Q: The target is a UspA domain-containing protein from Secundilactobacillus, possibly just one domain of it, and the binder is a nanobody, numbered straight along its chain.

Target: MPEQGNYVVVAMENTKNANRIFKYAIELAEERHKAVYGIYVIDTVQNLPYDEDQWETWIETQEALGTFNMQRHSEMAAEADIRFIWSVMYGDPVRKIARFANLDNVCHLVMGAYGERHLAMDLLGHKVPEILSHVRENVTLVH

Starting design: EVQLVESGGGVVQPGGSLRLSCVASRIIFSLGTVAWYRQTPGNQRDWLATINVEGQTLYADSVKGRFTVSRDNAKNTVYLQMNSLRPEDTALYYCRDYENDYWGQGTLVTVSS

Backbone model:
């Protein structure tokens, strides 16, 4: 029953820990013969610039930052012979990550635990307790 | 209100092919990541395939090599090409938009001689 899902979800970060978090997801997927689905949530609820003229540029910048890690992670997955796909999402990271992790074809969520002191843009660390309160699947927090 | 509409189901002989479509009913709603499922009476829905906005795909082992999911973002449509159909593929087929958590009403595929 716990292993009925077809893939491991990893909540992607744009931090120096991103490769370590992704490596845990790959190792878990390899052990369980699953694919990996990466999600990168651009926080459009709390982080949009006040100046509406900057919204398009800001979003494009966030998309570029997310894509930078995805290309590196695609190489890591390929080396491990693990099927990897990913999505960029927009909105509230808490709601988006929890909803996606609770999908019936997901067996596990991997996300970073560390980062309360890294407030610049990309860490989920301060949101982790709230995300966990909504997730019904197995979760691995990577320090 | 947004609804997903599946189409393309029908009756086909074993070994045959069908192409299913999934489209959003509202013009301003864009499909996100879409998955196909199927269901037989008395059973849970089985996941078959997933496609994200970028066109990357995942497949269940039971259909890999026979089914292909694809999308046309300009038409806001996702397709499921089903080849080498078998009697056990007989089911009601659904699409689901993961980002907005919408389901379609289903389209029936019957594989029989």
């Amino acid at each position: 029953m716990p292993e009925q899902g077809n893939y491991v979800v990893v909540a992607m970060e744009n931090t120096k820990n991103a490769n370590r978090i992704f490596k845990y997801a790959i190792e878990l997927a390899e052990e369980r013969h699953k694919a990996v689905y990466g999600i990168y949530v651009i926080d459009t609820v709390q982080n949009l610039p006040y100046d509406e003229d900057q919204w398009e540029t800001w979003i494009e910048t966030q998309e570029a930052l997310g894509t930078f890690n995805m290309q590196r992670h695609s190489e890591m997955a390929a080396e491990a012979d693990i099927r990897f796909i990913w999505s960029v999402m927009y909105g509230d990271p808490v709601r988006k990550i929890a909803r996606f992790a609770n999908l019936d074809n997901v067996c596990h969520l991997v996300m970073g635990a560390y980062g309360e002191r890294h407030l610049a843009m990309d860490l989920l660390g301060h949101k982790v307790p709230e995300i966990l309160s909504h997730v019904r699947e197995n979760v691995t927090l990577v320090h | 209100e947004v609804q997903l509409v599946e189409s393309g189901g029908g009756v086909v002989q074993p070994g045959g092919s069908l192409r299913l479509s999934c489209v959003a009913s509202r013009i301003i709603f864009s499909l996100g990541t879409v998955a196909w499922y199927r269901q037989t009476p008395g059973n849970q829905r089985d996941w078959l395939a997933t496609i994200n906005v970028e066109g990357q795909t995942l497949y269940a082992d039971s259909v890999k090599g026979r089914f292909t999911v694809s999308r046309d973002n300009a038409k806001n449509t996702v397709y499921l090409q089903m080849n080498s159909l078998r009697p056990e593929d007989t089911a009601l087929y659904y699409c689901r938009d993961y980002e907005n958590d919408y389901w379609g009403q289903g389209t029936l595929v019957t594989v029989s001689s």

How does the binder sit?

A: Every structure and outcome here is computed, and no binding has been measured. CDR2 lies along a target strand: the binder's Asn52 and Gln56 hydrogen-bond to the backbone of target Trp86, while its Leu58 rests against target Tyr7, Ala35 and Ile85. In CDR1, Thr33 hydrogen-bonds to target Tyr37 and Ser87.

In CDR3, Tyr98 leans on target Phe100 and Leu103, and Arg96 and Glu99 form salt bridges with target Asp104 and Lys96, respectively. The framework joins in, with the binder's own Tyr37 meeting target Asp104 and its Trp47 touching target Asn6 and Asn105.

Q: Is E54R an upgrade over the starting design for binding?

A: Yes, it's a predicted upgrade. Glu54 in CDR2 only grazes target Trp86, whereas arginine lies against it, and a long, positively charged side chain plausibly suits that aromatic ring. CDR3 shifts too: Tyr98 gains a backbone hydrogen bond and Asp101 a salt bridge, both with target Arg99. The binder's Glu99 loses its bridge to target Lys96, and Leu58 leaves target Ala35. Arg54 carries forward.

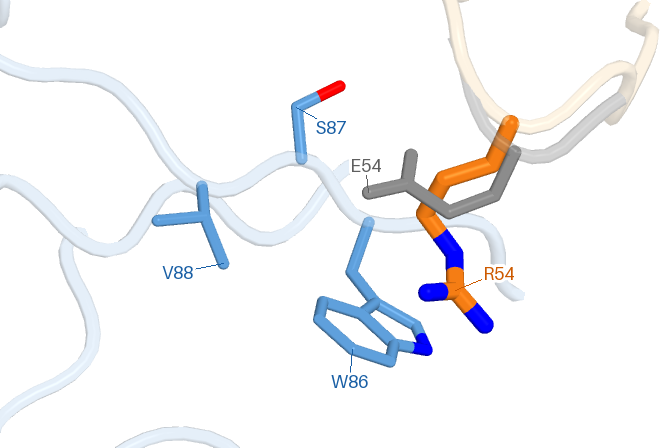
E54R beside target Trp86, Ser87 and Val88, with the old side chain gray, the new one orange and target residues blue. Throughout, dashed lines are the polar contacts of just the one model drawn; the text goes by what most predictions agree on, which may be fewer bonds.

Q: N52P: good idea or bad idea for binding?

A: Bad idea; predicted binding drops sharply, and the variant has no reliable placement on the target. Asn52 hydrogen-bonds to the backbone of target Trp86. Proline has no side-chain group to make that bond and also constrains the loop, either of which could unsettle CDR2.

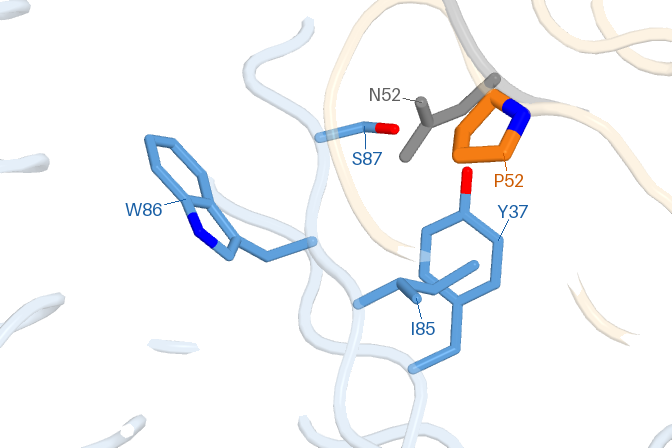
N52P laid onto the earlier design's pose, near target Tyr37, Ile85, Trp86 and Ser87.

Q: Does N52F+Q56T make this binder stickier to the target?

A: No, it's predicted to be far less sticky, with no trustworthy pose. Both original residues bond to the backbone of target Trp86, and Gln56 also touches target Ile85. Phenylalanine cannot supply such a bond and threonine may be too short, but the swaps come together, so neither can be singled out.

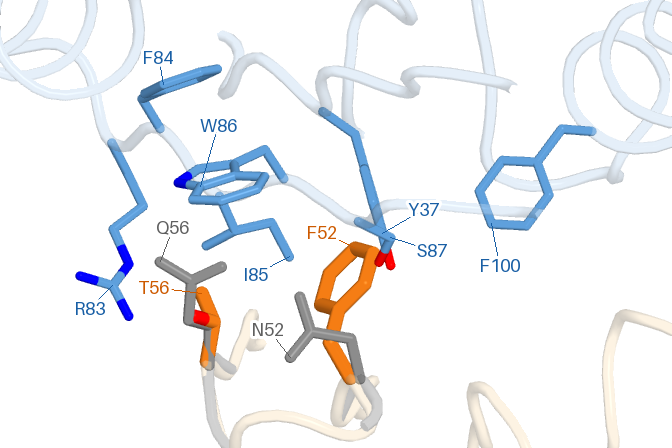
N52F+Q56T laid onto the earlier design's pose, with target Tyr37, Ile85, Trp86 and Ser87 among the residues drawn.

Q: So if I introduce R54L, does binding go down?

A: Yes, it's expected to drop. Leucine replaces the arginine lying against target Trp86, and the binding position becomes uncertain. This suggests that a greasy side chain is not enough here, and that arginine's reach or charge matters.

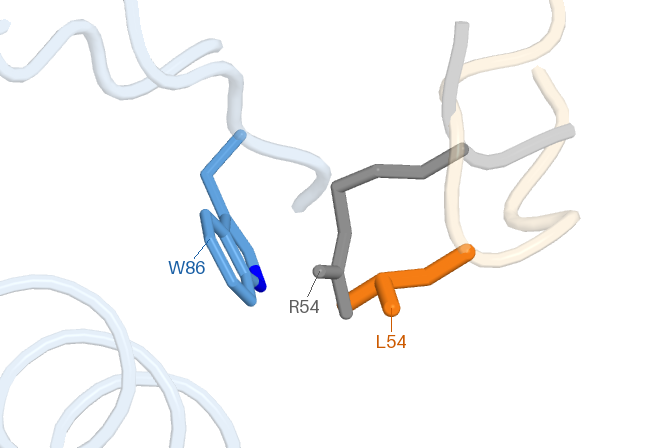
R54L next to target Trp86.

Q: Is Y98L an upgrade over the best design so far?

A: Yes, the predictions make it an upgrade. Leucine keeps this CDR3 position's contacts with target Phe100 and Leu103, while giving up the hydrogen bond to target Asn105 and the backbone bond to target Arg99. A smaller nonpolar side chain may settle more easily into this hydrophobic patch.

Elsewhere, the binder's Trp47 reaches target Tyr7 and its Thr57 gains a hydrogen bond to target Arg83, while its Tyr37 parts from target Asp104. The benefit could therefore come partly from a wider adjustment. Leu98 stays.

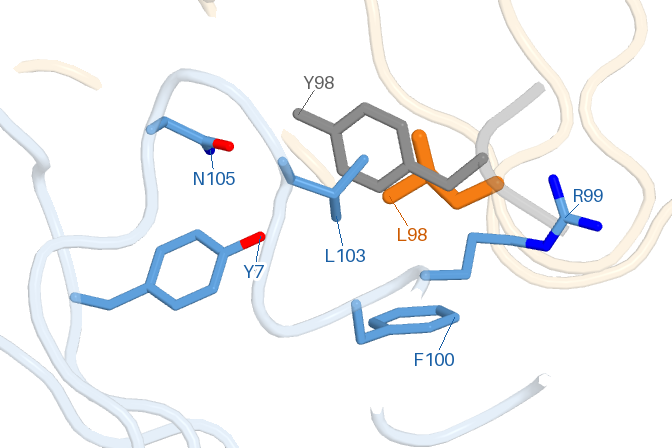
Y98L among target Tyr7, Arg99, Phe100, Leu103 and Asn105.

Q: What about T57W, good idea or bad?

A: Neither, really. Modelled binding holds steady. The backbone at this CDR2 position bonds to target Arg83 either way, and tryptophan exchanges threonine's additional hydrogen bond for contact between its ring and that arginine. The trade looks even, and the best design so far keeps Thr57.

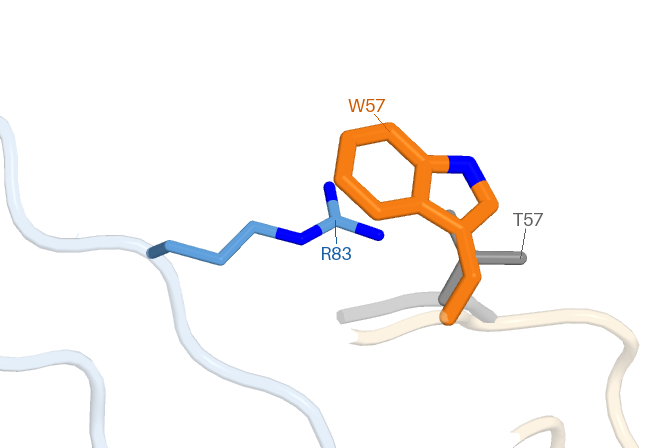
T57W beside target Arg83.

Q: Does N100D make the binder stickier?

A: No, it's computed to be about equally sticky. Asn100 in CDR3 has no lasting contact with the target, and aspartate forms a salt bridge with target Lys96. Such a pair may gain little over leaving both charges in water. The swap is not kept.

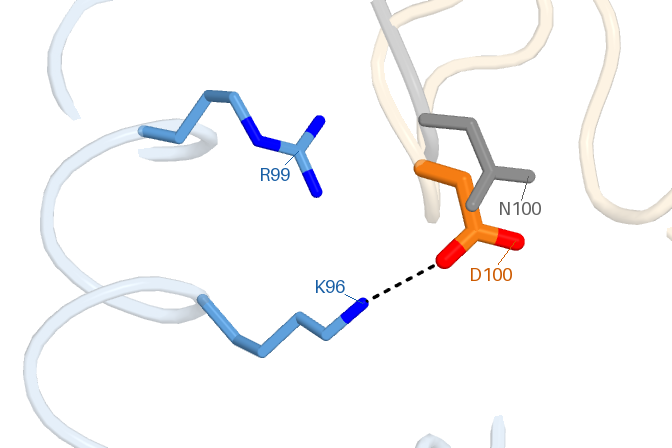
N100D near target Lys96 and Arg99.

Q: If I introduce N52G+D101N, does binding go down?

A: Yes, it drops steeply in the prediction, and no dependable pose emerges. Glycine removes the side chain that bonds to the backbone of target Trp86, and asparagine removes the charge that Asp101 pairs with target Arg99. Either loss could be responsible, although every candidate so far that replaces Asn52 fares poorly.

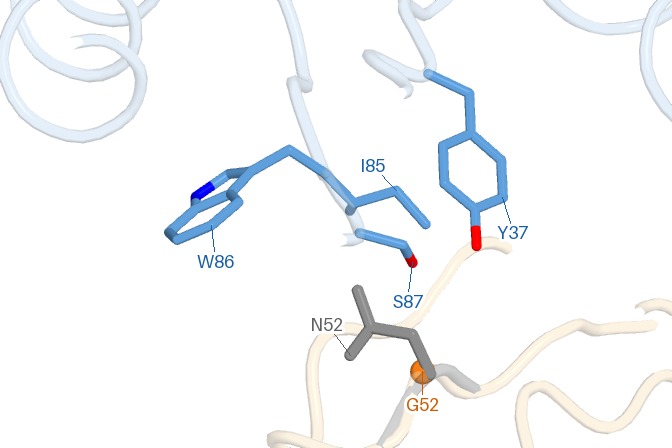
N52G laid onto the earlier design's pose, near target Tyr37, Ile85, Trp86 and Ser87.

Q: Is T33D an upgrade for binding?

A: Yes, a predicted upgrade. In the best design so far, Thr33 touches target Tyr37 and hydrogen-bonds to it, but no longer bonds to target Ser87. Aspartate bonds to both, probably because its two oxygens can accept hydrogen bonds from both hydroxyls. The binder's Thr50 also comes against target Tyr37, and its Glu99 gains a backbone bond to target Arg99 while leaving target Phe100. Asp33 joins Arg54 and Leu98.

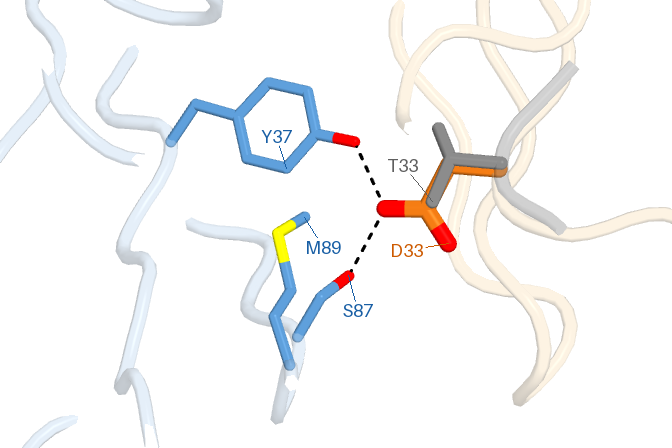
T33D with target Tyr37, Ser87 and Met89.

Q: Is D101Q a good idea or a bad one?

A: Bad idea; computed binding falls a long way. The salt bridge from this CDR3 position to target Arg99 disappears, and the binder adopts a different pose, with Gln101 against target Trp86. Aspartate's charge may help hold the original orientation, which would also fit the earlier candidate with asparagine here.

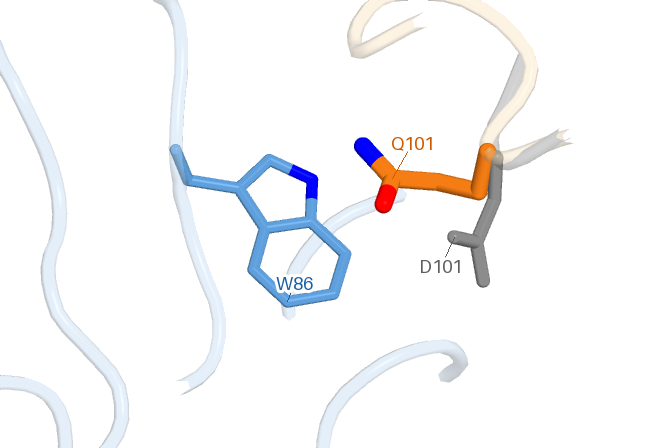
D101Q near target Trp86, with the old binder laid onto the new pose.

Q: Does L58V make it stickier?

A: No, far less sticky by prediction, and its placement becomes unreliable. Leu58 in CDR2 nestles against target Tyr7 and Ile85. Valine is also nonpolar, but it is shorter and branches closer to the backbone, so it probably cannot fill the same space.

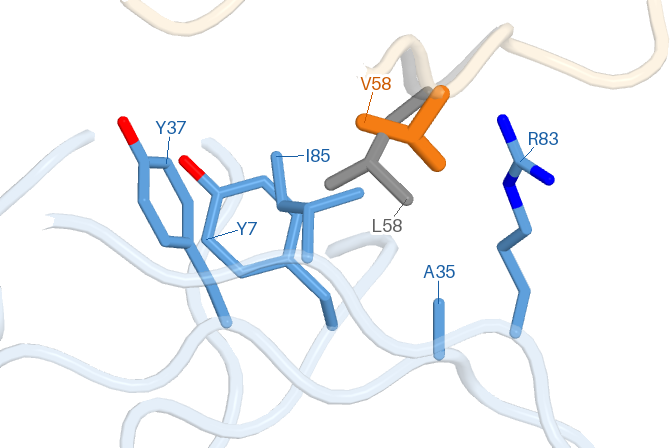
L58V laid onto the earlier design's pose, among target Tyr7, Ala35, Tyr37, Arg83 and Ile85.

Q: With Q56E+T57W, does binding go down?

A: No, it's predicted to go up. Glu56 stays against target Ile85 but loses glutamine's bond to the backbone of target Trp86. Trp57 again keeps the backbone bond to target Arg83 and trades the other hydrogen bond for ring contact, while the binder's Leu58 now reaches target Tyr37.

T57W alone made little difference earlier, which hints at Glu56 or the combination. But that design lacked Asp33, and Q56E never appears alone, so the credit remains uncertain. Both swaps carry forward.

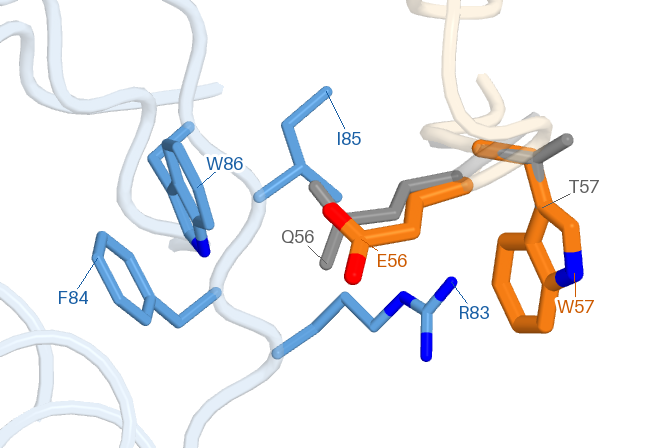
Q56E+T57W along target Arg83, Phe84, Ile85 and Trp86.

Q: On this background, is N100D an upgrade?

A: No, it's a sideways move in the predictions. Asparagine and aspartate both merely brush target Lys96 and Arg99, and this time no salt bridge forms. The neighboring binder residue Glu99 also loses its close packing with target Lys96. Asn100 remains.

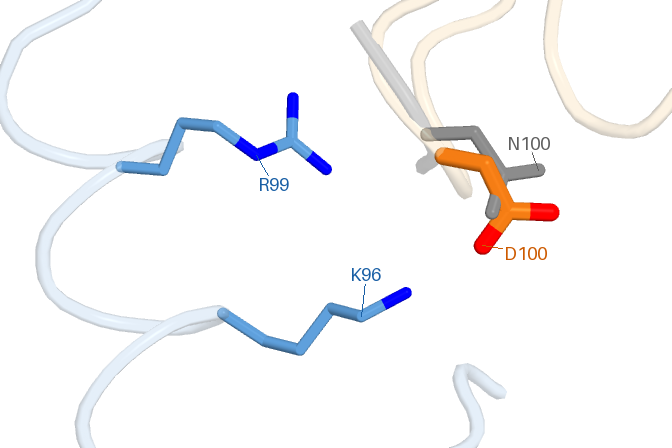
N100D beside target Lys96 and Arg99.

Q: F29P+E99D: good idea or bad idea?

A: Neither; expected binding stays level. Position 29 in CDR1 makes no consistent target contact with either residue. By now Glu99 touches target Met89 and Lys96, bonds to the backbone of target Tyr90 and has regained its salt bridge with Lys96. The shorter aspartate loses all of these, keeping only its backbone bonds to target Lys96 and Arg99.

The binder's Glu56 does gain a bond to the backbone of target Trp86, but the contacts don't fully explain why so much loss costs so little. Neither swap is kept.

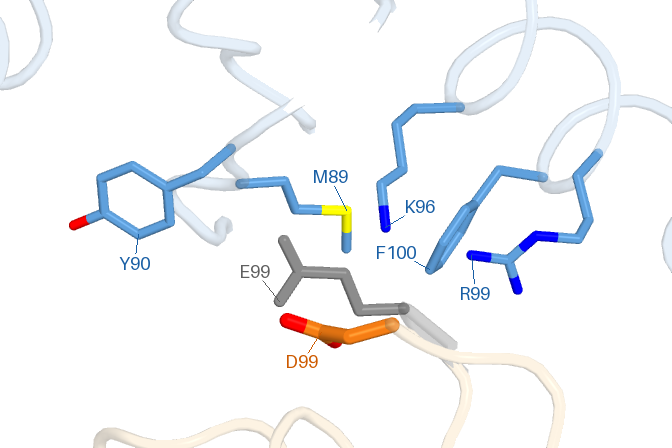
E99D among target Met89, Tyr90, Lys96, Arg99 and Phe100.

Q: Does R54Y make the binder stickier?

A: No, it's modelled as less sticky. In the best design so far, Arg54 both lies against target Trp86 and hydrogen-bonds to its backbone. Tyrosine keeps only the packing. Since glutamate and leucine also trail arginine, the position seems to favor a long, positively charged side chain that can donate hydrogen bonds.

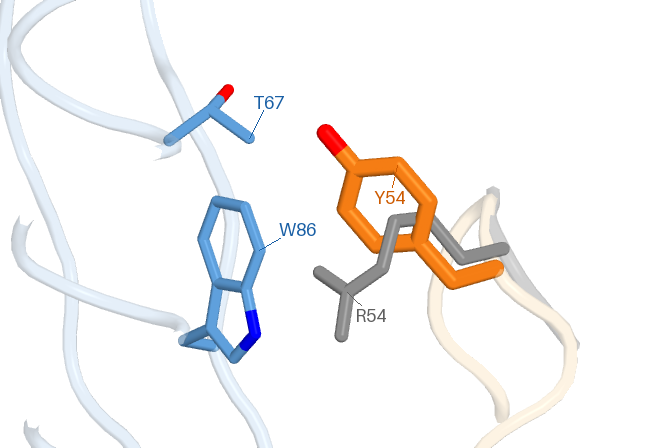
R54Y near target Thr67 and Trp86.

Q: Which design comes out best overall?

A: The one carrying T33D+E54R+Q56E+T57W+Y98L. Its predicted binding is far better than the starting design's, and its interface is modelled with confidence.

Final design: EVQLVESGGGVVQPGGSLRLSCVASRIIFSLGDVAWYRQTPGNQRDWLATINVRGEWLYADSVKGRFTVSRDNAKNTVYLQMNSLRPEDTALYYCRDLENDYWGQGTLVTVSS

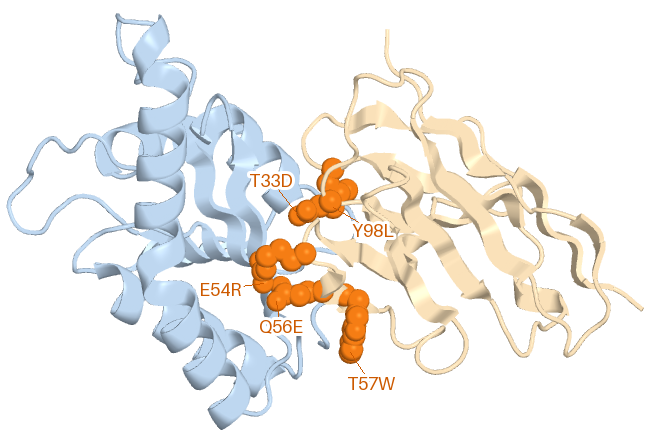
The whole final complex, with the target pale blue, the binder pale orange and side chains that differ from the start as orange spheres.

Q: What does this target want from a binder?

A: The predictions favor a close fit along the target strand around Trp86, with the binder's Asn52 bonding to its backbone and Arg54 covering the tryptophan as well as bonding there. The paired Glu56 and Trp57 lie against target Ile85 and Arg83. The target's hydroxyls on Tyr37 and Ser87 suit an aspartate at binder position 33.

They also favor leucine at two nonpolar spots: binder position 58 against target Tyr7, Tyr37 and Ile85, and position 98 against target Tyr37, Phe100 and Leu103. Near the target's positive Lys96 and Arg99, they favor keeping the binder's Asp101, although it ends up touching Arg99 without a salt bridge. Binder position 99 appears to tolerate either acidic residue, and an extra charge at 100 adds little.

The changes they disfavor are replacing Asn52, shortening Leu58 to valine, neutralizing Asp101, and exchanging Arg54 for leucine or tyrosine.